Client: An aspartate on a helix of my target, dynein regulation protein LC7 from Nitrososphaerota, is ringed by polar side chains from my 64-residue minibinder.

The target is: MSEARNYQSICDQIHKLDPKIRFAGIINERGRLIEGGMKSGLTTFSSAKDDEMLFMELVLRVKMRQDFDTQLGKVKFAMALRDKVLEMSFPIDKHVLFVVSESDVDFGVIPKKIIQIIS

The starting binder is: MSEREKNIARRKQLAKNIADRLKEYEEKGDKELYRRAARLFRFLMNYVRAMYGADAVKEVLDFL

Co-folded model of the target and the binder:
């Protein structure tokens, strides 16, 4: 009985999970942000041009991982821990849910909660 | 369709998406974004070659 996903609600729920979450947005197959985004009142660390390339790159990486779905099963999420941020990406429909937090968030807990929200 | 054919078709679409952005940046004269998108395109072609061979690269490029 699944209805069409409410992406705004998903992004809003993710922002409420932890005050260290800075960004929660839905990136389409063409690397465009179509819902959600930066937490209210925050400024991104990256430029607009950097974001254009970042979104194209993360979509590319998600789609390339799917080459192994038959052998390994579907990807639930991937993350990159950086000095300043934790980047997390979750396949959702034909899109990517992209979530960015401060680097000291509990990365053993937060991705699992996000998976539960989008299940 | 075989898994190989499905994966190559997916790669054709990814390559098309990047090629469309390259055209957009060229038309706008945005040399920085063009160069960066071109690097992603080359990465994708190197990946296709590594995974599916040179014939697959030709297939993808012919699609564009």
């Amino acid at each position: 009985m699944s209805e069409a996903r409410n992406y705004q609600s998903i992004c809003d729920q993710i922002h409420k999970l932890d005050p260290k979450i800075r960004f929660a947005g839905i990136i389409n197959e063409r690397g465009r942000l179509i819902e959600g985004g930066m937490k209210s009142g925050l400024t991104t660390f990256s430029s607009a041009k950097d974001d254009e390339m970042l979104f194209m790159e993360l979509v590319l990486r998600v789609k390339m991982r799917q080459d192994f779905d038959t052998q390994l099963g579907k990807v639930k999420f991937a993350m990159a821990l950086r000095d300043k941020v934790l980047e997390m990406s979750f396949p959702i429909d034909k899109h990517v849910l992209f979530v960015v937090s401060e680097s000291d968030v509990d990365f053993g807990v937060i991705p699992k909660k996000i998976i539960q929200i989008i299940s | 369709m075989s898994e190989r054919e499905k994966n190559i078709a997916r790669r054709k679409q990814l390559a098309k998406n990047i090629a469309d952005r390259l055209k957009e940046y060229e038309e706008k004269g945005d040399k920085e974004l063009y160069r960066r998108a071109a690097r992603l395109f080359r990465f994708l072609m190197n990946y296709v070659r590594a995974m599916y061979g040179a014939d697959a690269v030709k297939e993808v490029l012919d699609f564009l």

Consultant: That is target Asp67. Every structure and outcome here is computed, and none has been checked by experiment.

Client: Take binder mutations R21K, D30L and A37E. Arg21 touches target Arg30, Gly31, Arg32 and Met56, Asp30 pairs with target Lys49, and Ala37 meets target Met53. How does recognition change?

Consultant: It is predicted to worsen, with no reliable pose. The three effects can't be separated.

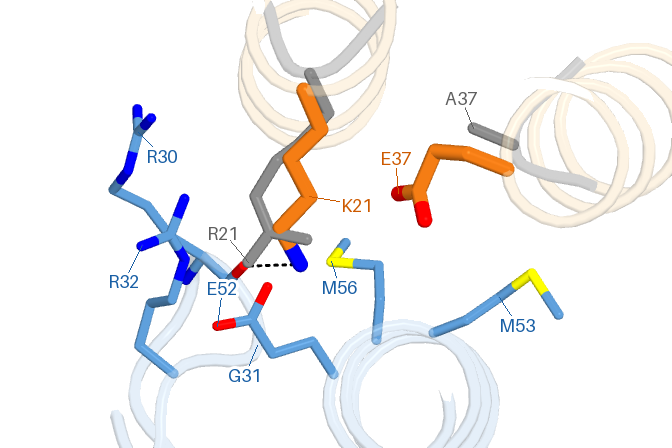
R21K and A37E near target Arg32, Met53 and Met56, with old side chains gray, new ones orange and target residues blue. Dashes in these pictures mark polar contacts in a single prediction; some don't hold up in repeat predictions, and the text doesn't count them.

Client: Binder Phe43 rests against target Leu60 and Met64. Is F43Y beneficial, detrimental or neutral?

Consultant: Neutral, as modelled. Tyrosine keeps only the Met64 contact, and its hydroxyl apparently adds nothing.

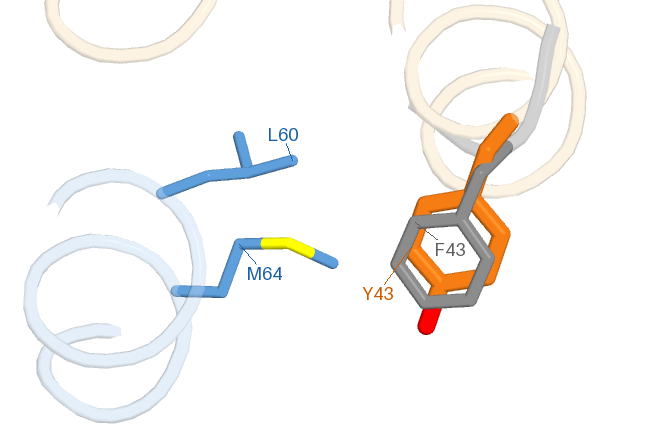
F43Y beside target Leu60 and Met64.

Client: Binder Arg21 hydrogen-bonds to the backbone of target Arg30 and Gly31. Does R21Y push affinity up or down?

Consultant: Down, in the prediction. The pose is uncertain, but tyrosine probably can't replace arginine's several hydrogen-bond donors.

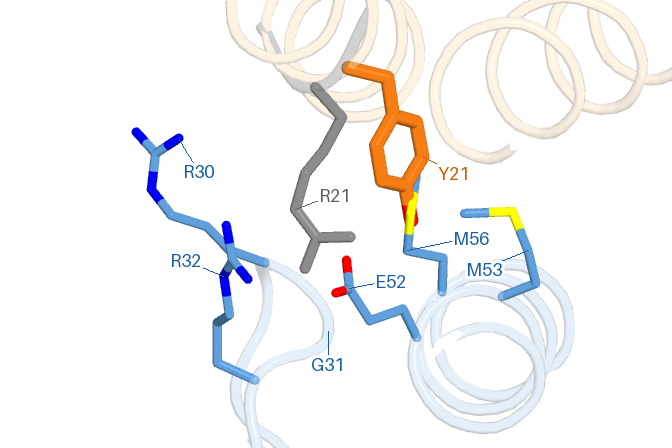
R21Y laid onto the earlier pose, near target Arg30, Gly31 and Arg32.

Client: Binder Arg10 pairs with target Asp67, and Leu14 touches target Leu60 and Lys63. What affinity change is expected from R10K with L14F?

Consultant: None to speak of is predicted. The lysine finds no steady partner, while the phenylalanine meets target Val59 and Leu60. New packing may offset the lost salt bridge.

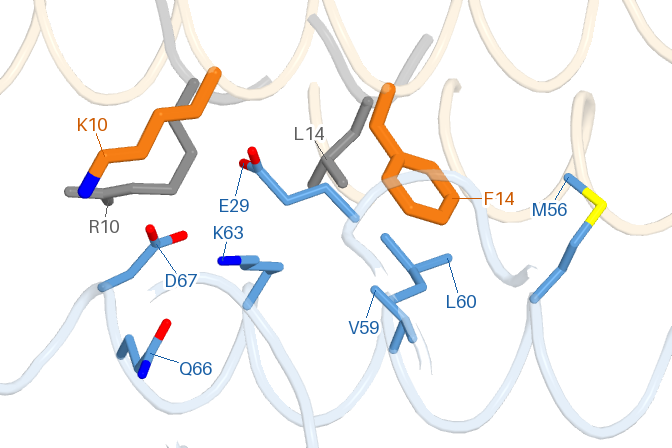
L14F and R10K near target Val59, Leu60 and Asp67.

Client: Do E32Q, L40A and F43L make association less stable? Binder Glu32 pairs with target Lys49, Leu40 touches target Met56 and Glu57, and Phe43 covers target Leu60 and Met64.

Consultant: Yes, modelled stability falls, and no dependable pose emerges. Smaller side chains may leave the hydrophobic patch uncovered, though the lost charge could also matter.

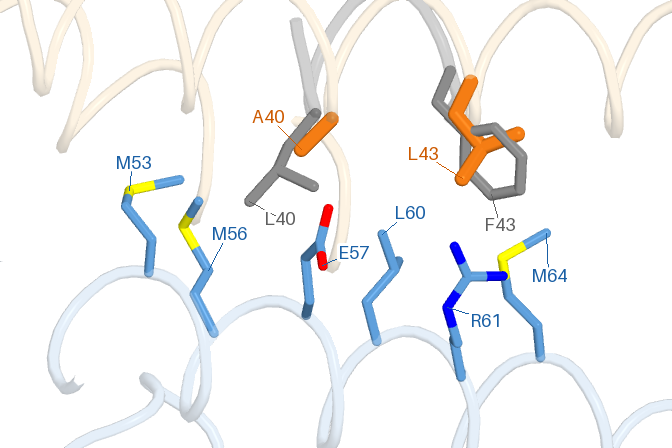
L40A and F43L facing target Met56, Leu60 and Met64.

Client: Binder Arg11 pairs with target Asp67 and bonds to the backbone at Lys63 and Met64, while Arg21 holds the target's Arg30 loop. Does R11I with R21K strengthen or weaken the complex?

Consultant: It is predicted to weaken it. The binder's placement is unclear, but both mutations remove hydrogen-bond donors, a plausible cost.

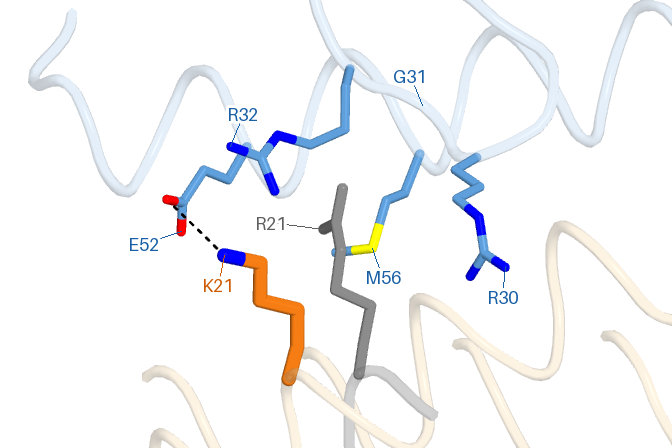
R21K near target Arg30, Gly31 and Arg32.

Client: How does R10Y, giving up the binder's salt bridge from Arg10 to target Asp67, alter recognition?

Consultant: Predicted recognition is about the same, although the pose is too uncertain to explain why. That bridge seems dispensable. The starting binder remains the current lead.

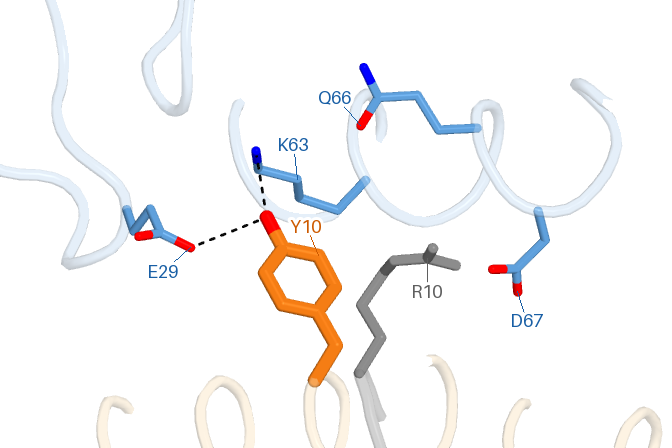
R10Y near target Lys63, Gln66 and Asp67.

Client: Besides its polar bonds, binder Arg11 leans on target Met64, and Ile18 touches target Met56. How would you label R11Q with I18M?

Consultant: Strongly beneficial in the prediction, so this becomes the current lead. Gln11 hydrogen-bonds to target Asp67 and the Lys63 backbone, Met18 reaches target Leu60, and binder Asn7 gains a bond to Asp67's backbone. Glutamine may fit this crowded spot better, but either mutation could be responsible.

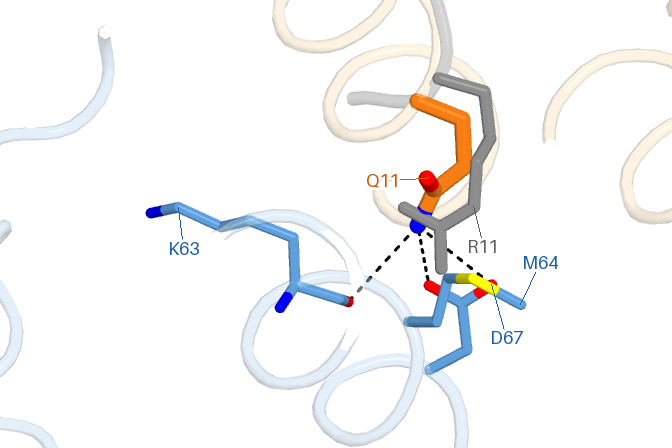
R11Q beside target Lys63, Met64 and Asp67.

Client: Do R10Q, R21H and L40M move affinity up or down? Binder Arg10 contacts target Lys63, Gln66 and Asp67, Arg21 holds the target loop, and Leu40 only grazes the target helix around Met56.

Consultant: Far down, by prediction, with no trustworthy pose. Histidine may be too short to reach the loop, though it isn't tested alone.

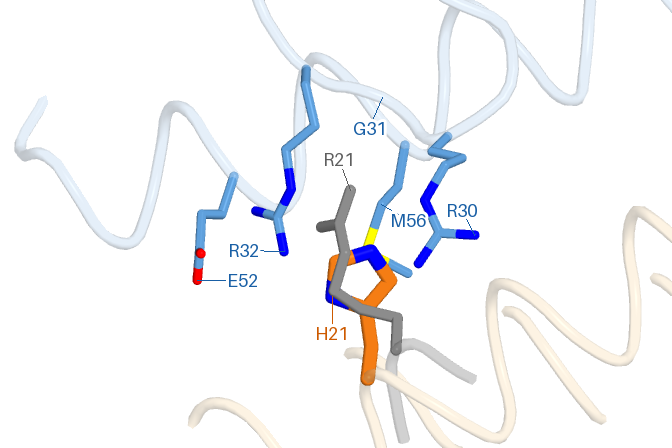
R21H near target Arg30, Arg32 and Met56.

Client: Binder Ser2 has no steady contact, while Asn17 touches target Arg30 and bonds to the Glu29 backbone. What should S2T with N17M do to affinity?

Consultant: A decrease is expected. The methionine lies against target Arg30 and Met56, but binder Asn7 and Gln11 lose their bonds to the target backbone, which may outweigh that packing.

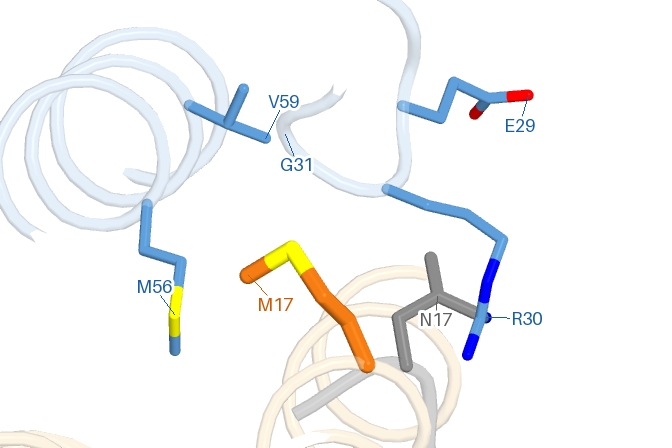
N17M near target Glu29, Arg30 and Met56.

Client: Binder Leu14 sits against target Leu60 and Lys63. Does L14A destabilise the association?

Consultant: No, predicted stability rises, and L14A joins the current lead. Alanine just brushes target Lys63, while binder Asp20, Tyr25 and Leu40 gain packing against target Arg30, Met56 and Leu60, respectively. Some other contacts go, but less bulk may let the helices settle better.

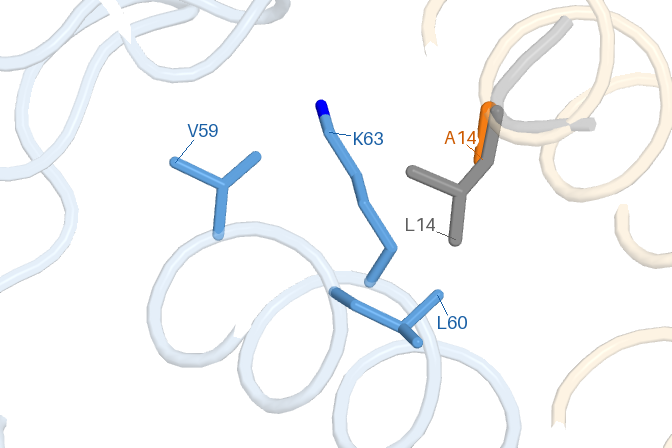
L14A facing target Val59, Leu60 and Lys63.

Client: Binder Asn7 bonds to target Asp67, and Asp20 and Arg36 pair with target Arg30 and Asp50, respectively. Do N7Y, D20H and R36D strengthen or weaken the complex?

Consultant: They greatly weaken the modelled complex, leaving its pose unresolved. Both salt bridges are probably lost, and the new aspartate may repel target Asp50.

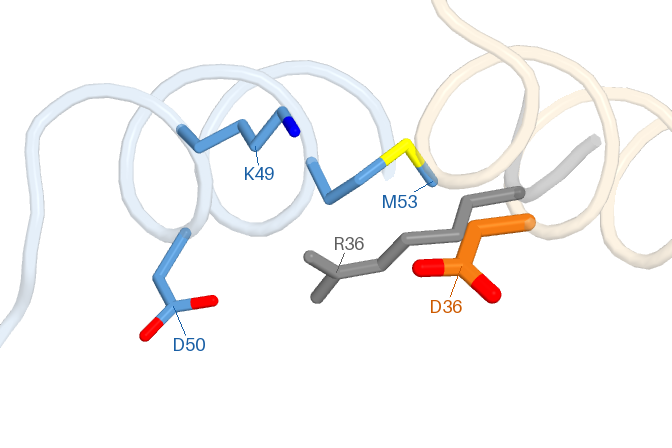
R36D near target Lys49, Asp50 and Met53.

Client: Binder Arg21 now pairs with target Glu52 as well as holding the loop, and Ala37 skims target Met53 and Met56. How does R21F with A37M affect recognition?

Consultant: Predicted recognition worsens sharply, without a credible pose. Phenylalanine can't make arginine's polar bonds, and methionine might crowd the interface.

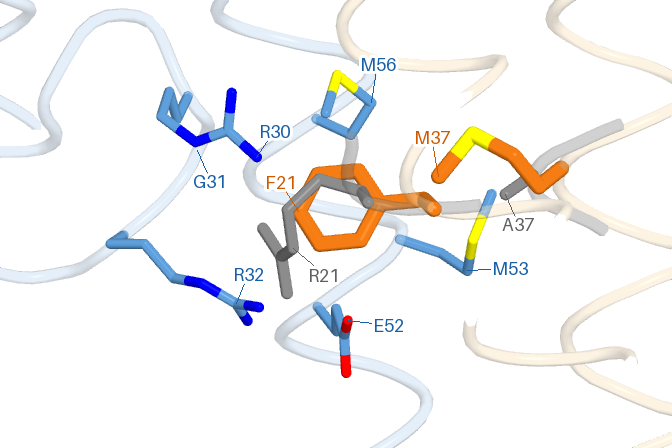
R21F and A37M near target Glu52, Met53 and Met56.

Client: Binder Asn17 touches target Glu29 and Arg30, while Tyr47 bonds to target Asp67 and the Met64 backbone. Is N17L with Y47D beneficial, detrimental or neutral?

Consultant: Highly detrimental, as computed. Leu17 meets target Arg30 and Met56. Asp47 still touches target Met64 but loses both hydrogen bonds, and its charge is probably unwelcome near Asp67.

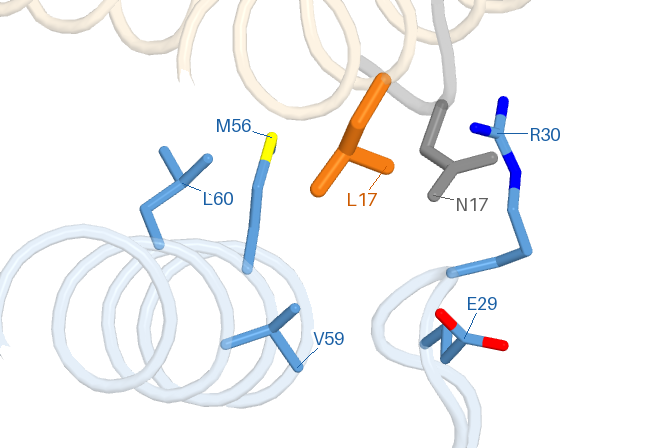
N17L near target Glu29, Arg30 and Met56.

Client: Which way do E3V, N17M and L44A push affinity? Binder Glu3 contacts target Thr70 and Gln71, Asn17 touches target Glu29 and Arg30, and Leu44 meets target Leu60.

Consultant: Up, in the prediction, and all three enter the current lead. Val3 keeps target Thr70, Ala44 keeps target Leu60, and Met17 spans target Arg30, Met56 and Val59. Broader packing may help, but N17M also appears in a losing design, so any benefit may depend on the surrounding mutations.

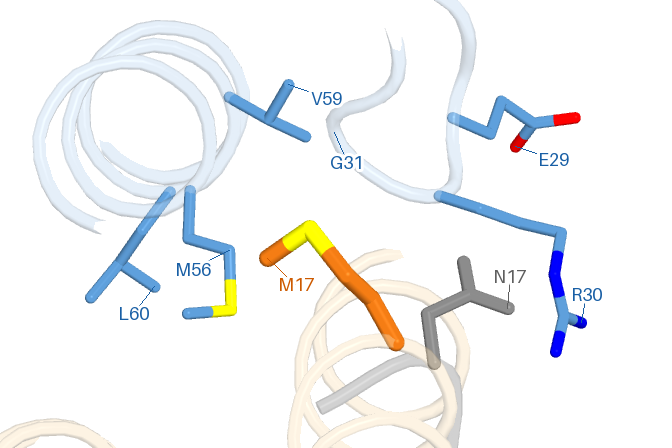
N17M near target Arg30, Met56 and Val59.

Client: Binder Ala50 makes no lasting target contact. What affinity change is expected for A50G?

Consultant: Essentially none is predicted. Glycine makes no steady contact either, which is probably why, and it isn't carried forward.

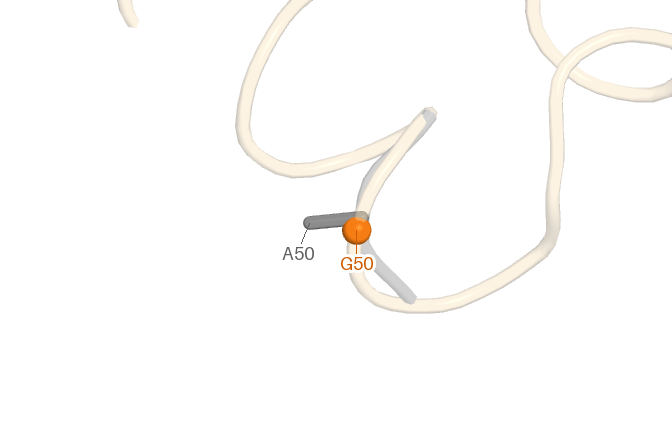
A50G, with no target residue close enough to draw.

Client: Binder Val3 touches target Thr70, Gln11 bonds to target Lys63 and Asp67, and Glu24 pairs with target Arg32. Do V3K, Q11E and E24K make association less stable?

Consultant: Yes, much less stable in the model. Lys3 still touches target Thr70, but Glu11 now faces target Asp67 and Lys24 faces target Arg32. Repulsion between like charges is the likely cause.

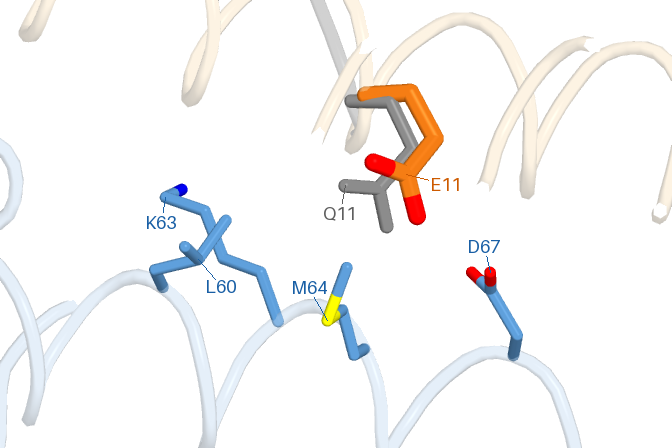
Q11E beside target Lys63, Met64 and Asp67.

Client: Binder Arg21 holds the target's loop and Glu52, and Tyr52 bonds to target Asp67. Does R21D with Y52R strengthen or weaken the complex?

Consultant: It is predicted to weaken it severely. No pose is reliable, but aspartate would plausibly lose the loop bonds and repel target Glu52.

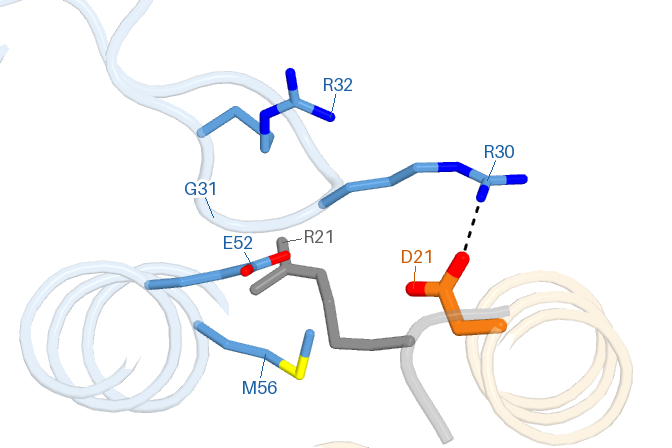
R21D near target Arg30, Arg32 and Glu52.

Client: Which design comes out best overall?

Consultant: The current lead, carrying E3V, R11Q, L14A, N17M, I18M and L44A. It is predicted to be far better than the start, with a confidently modelled interface.

Its sequence is: MSVREKNIARQKQAAKMMADRLKEYEEKGDKELYRRAARLFRFAMNYVRAMYGADAVKEVLDFL

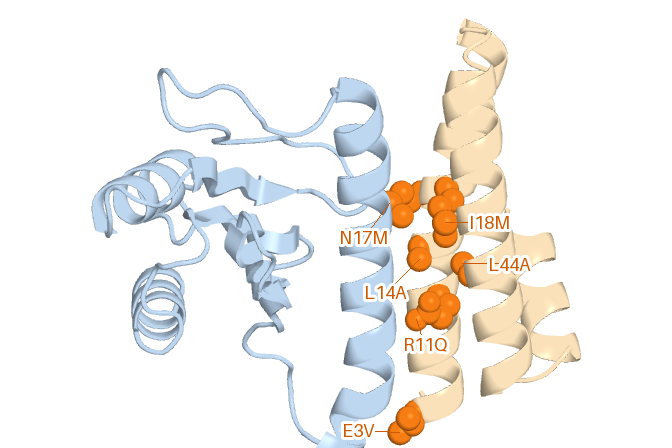
The final complex, with the target pale blue, the binder pale orange and mutated side chains as orange spheres.

Client: What does this target want from a binder?

Consultant: The predictions favor neutral hydrogen-bonding side chains around target Asp67, supplied by binder Asn7, Gln11, Tyr47 and Tyr52. Nearby binder Arg10 appears replaceable. They also favor binder Arg21 against the target's loop and Glu52. Every design replacing it fares worse, although only R21Y isolates the position.

Over target Met53, Met56, Leu60 and Met64, they favor hydrophobic cover from binder Leu40, Phe43 and, in this setting, Met17. More bulk isn't always better, since alanine beats leucine at binder position 14 and is accommodated at 44.

At the edges, the favored design keeps binder Asp20, Glu24, Asp30 and Glu32 opposite target Arg30, Arg32 and Lys49, and binder Arg36 opposite target Asp50. Though the evidence comes from combined mutations, the predictions argue against acids at binder positions 11 and 47, reversed charges at 24 and 36, and shrinking 40 and 43 together.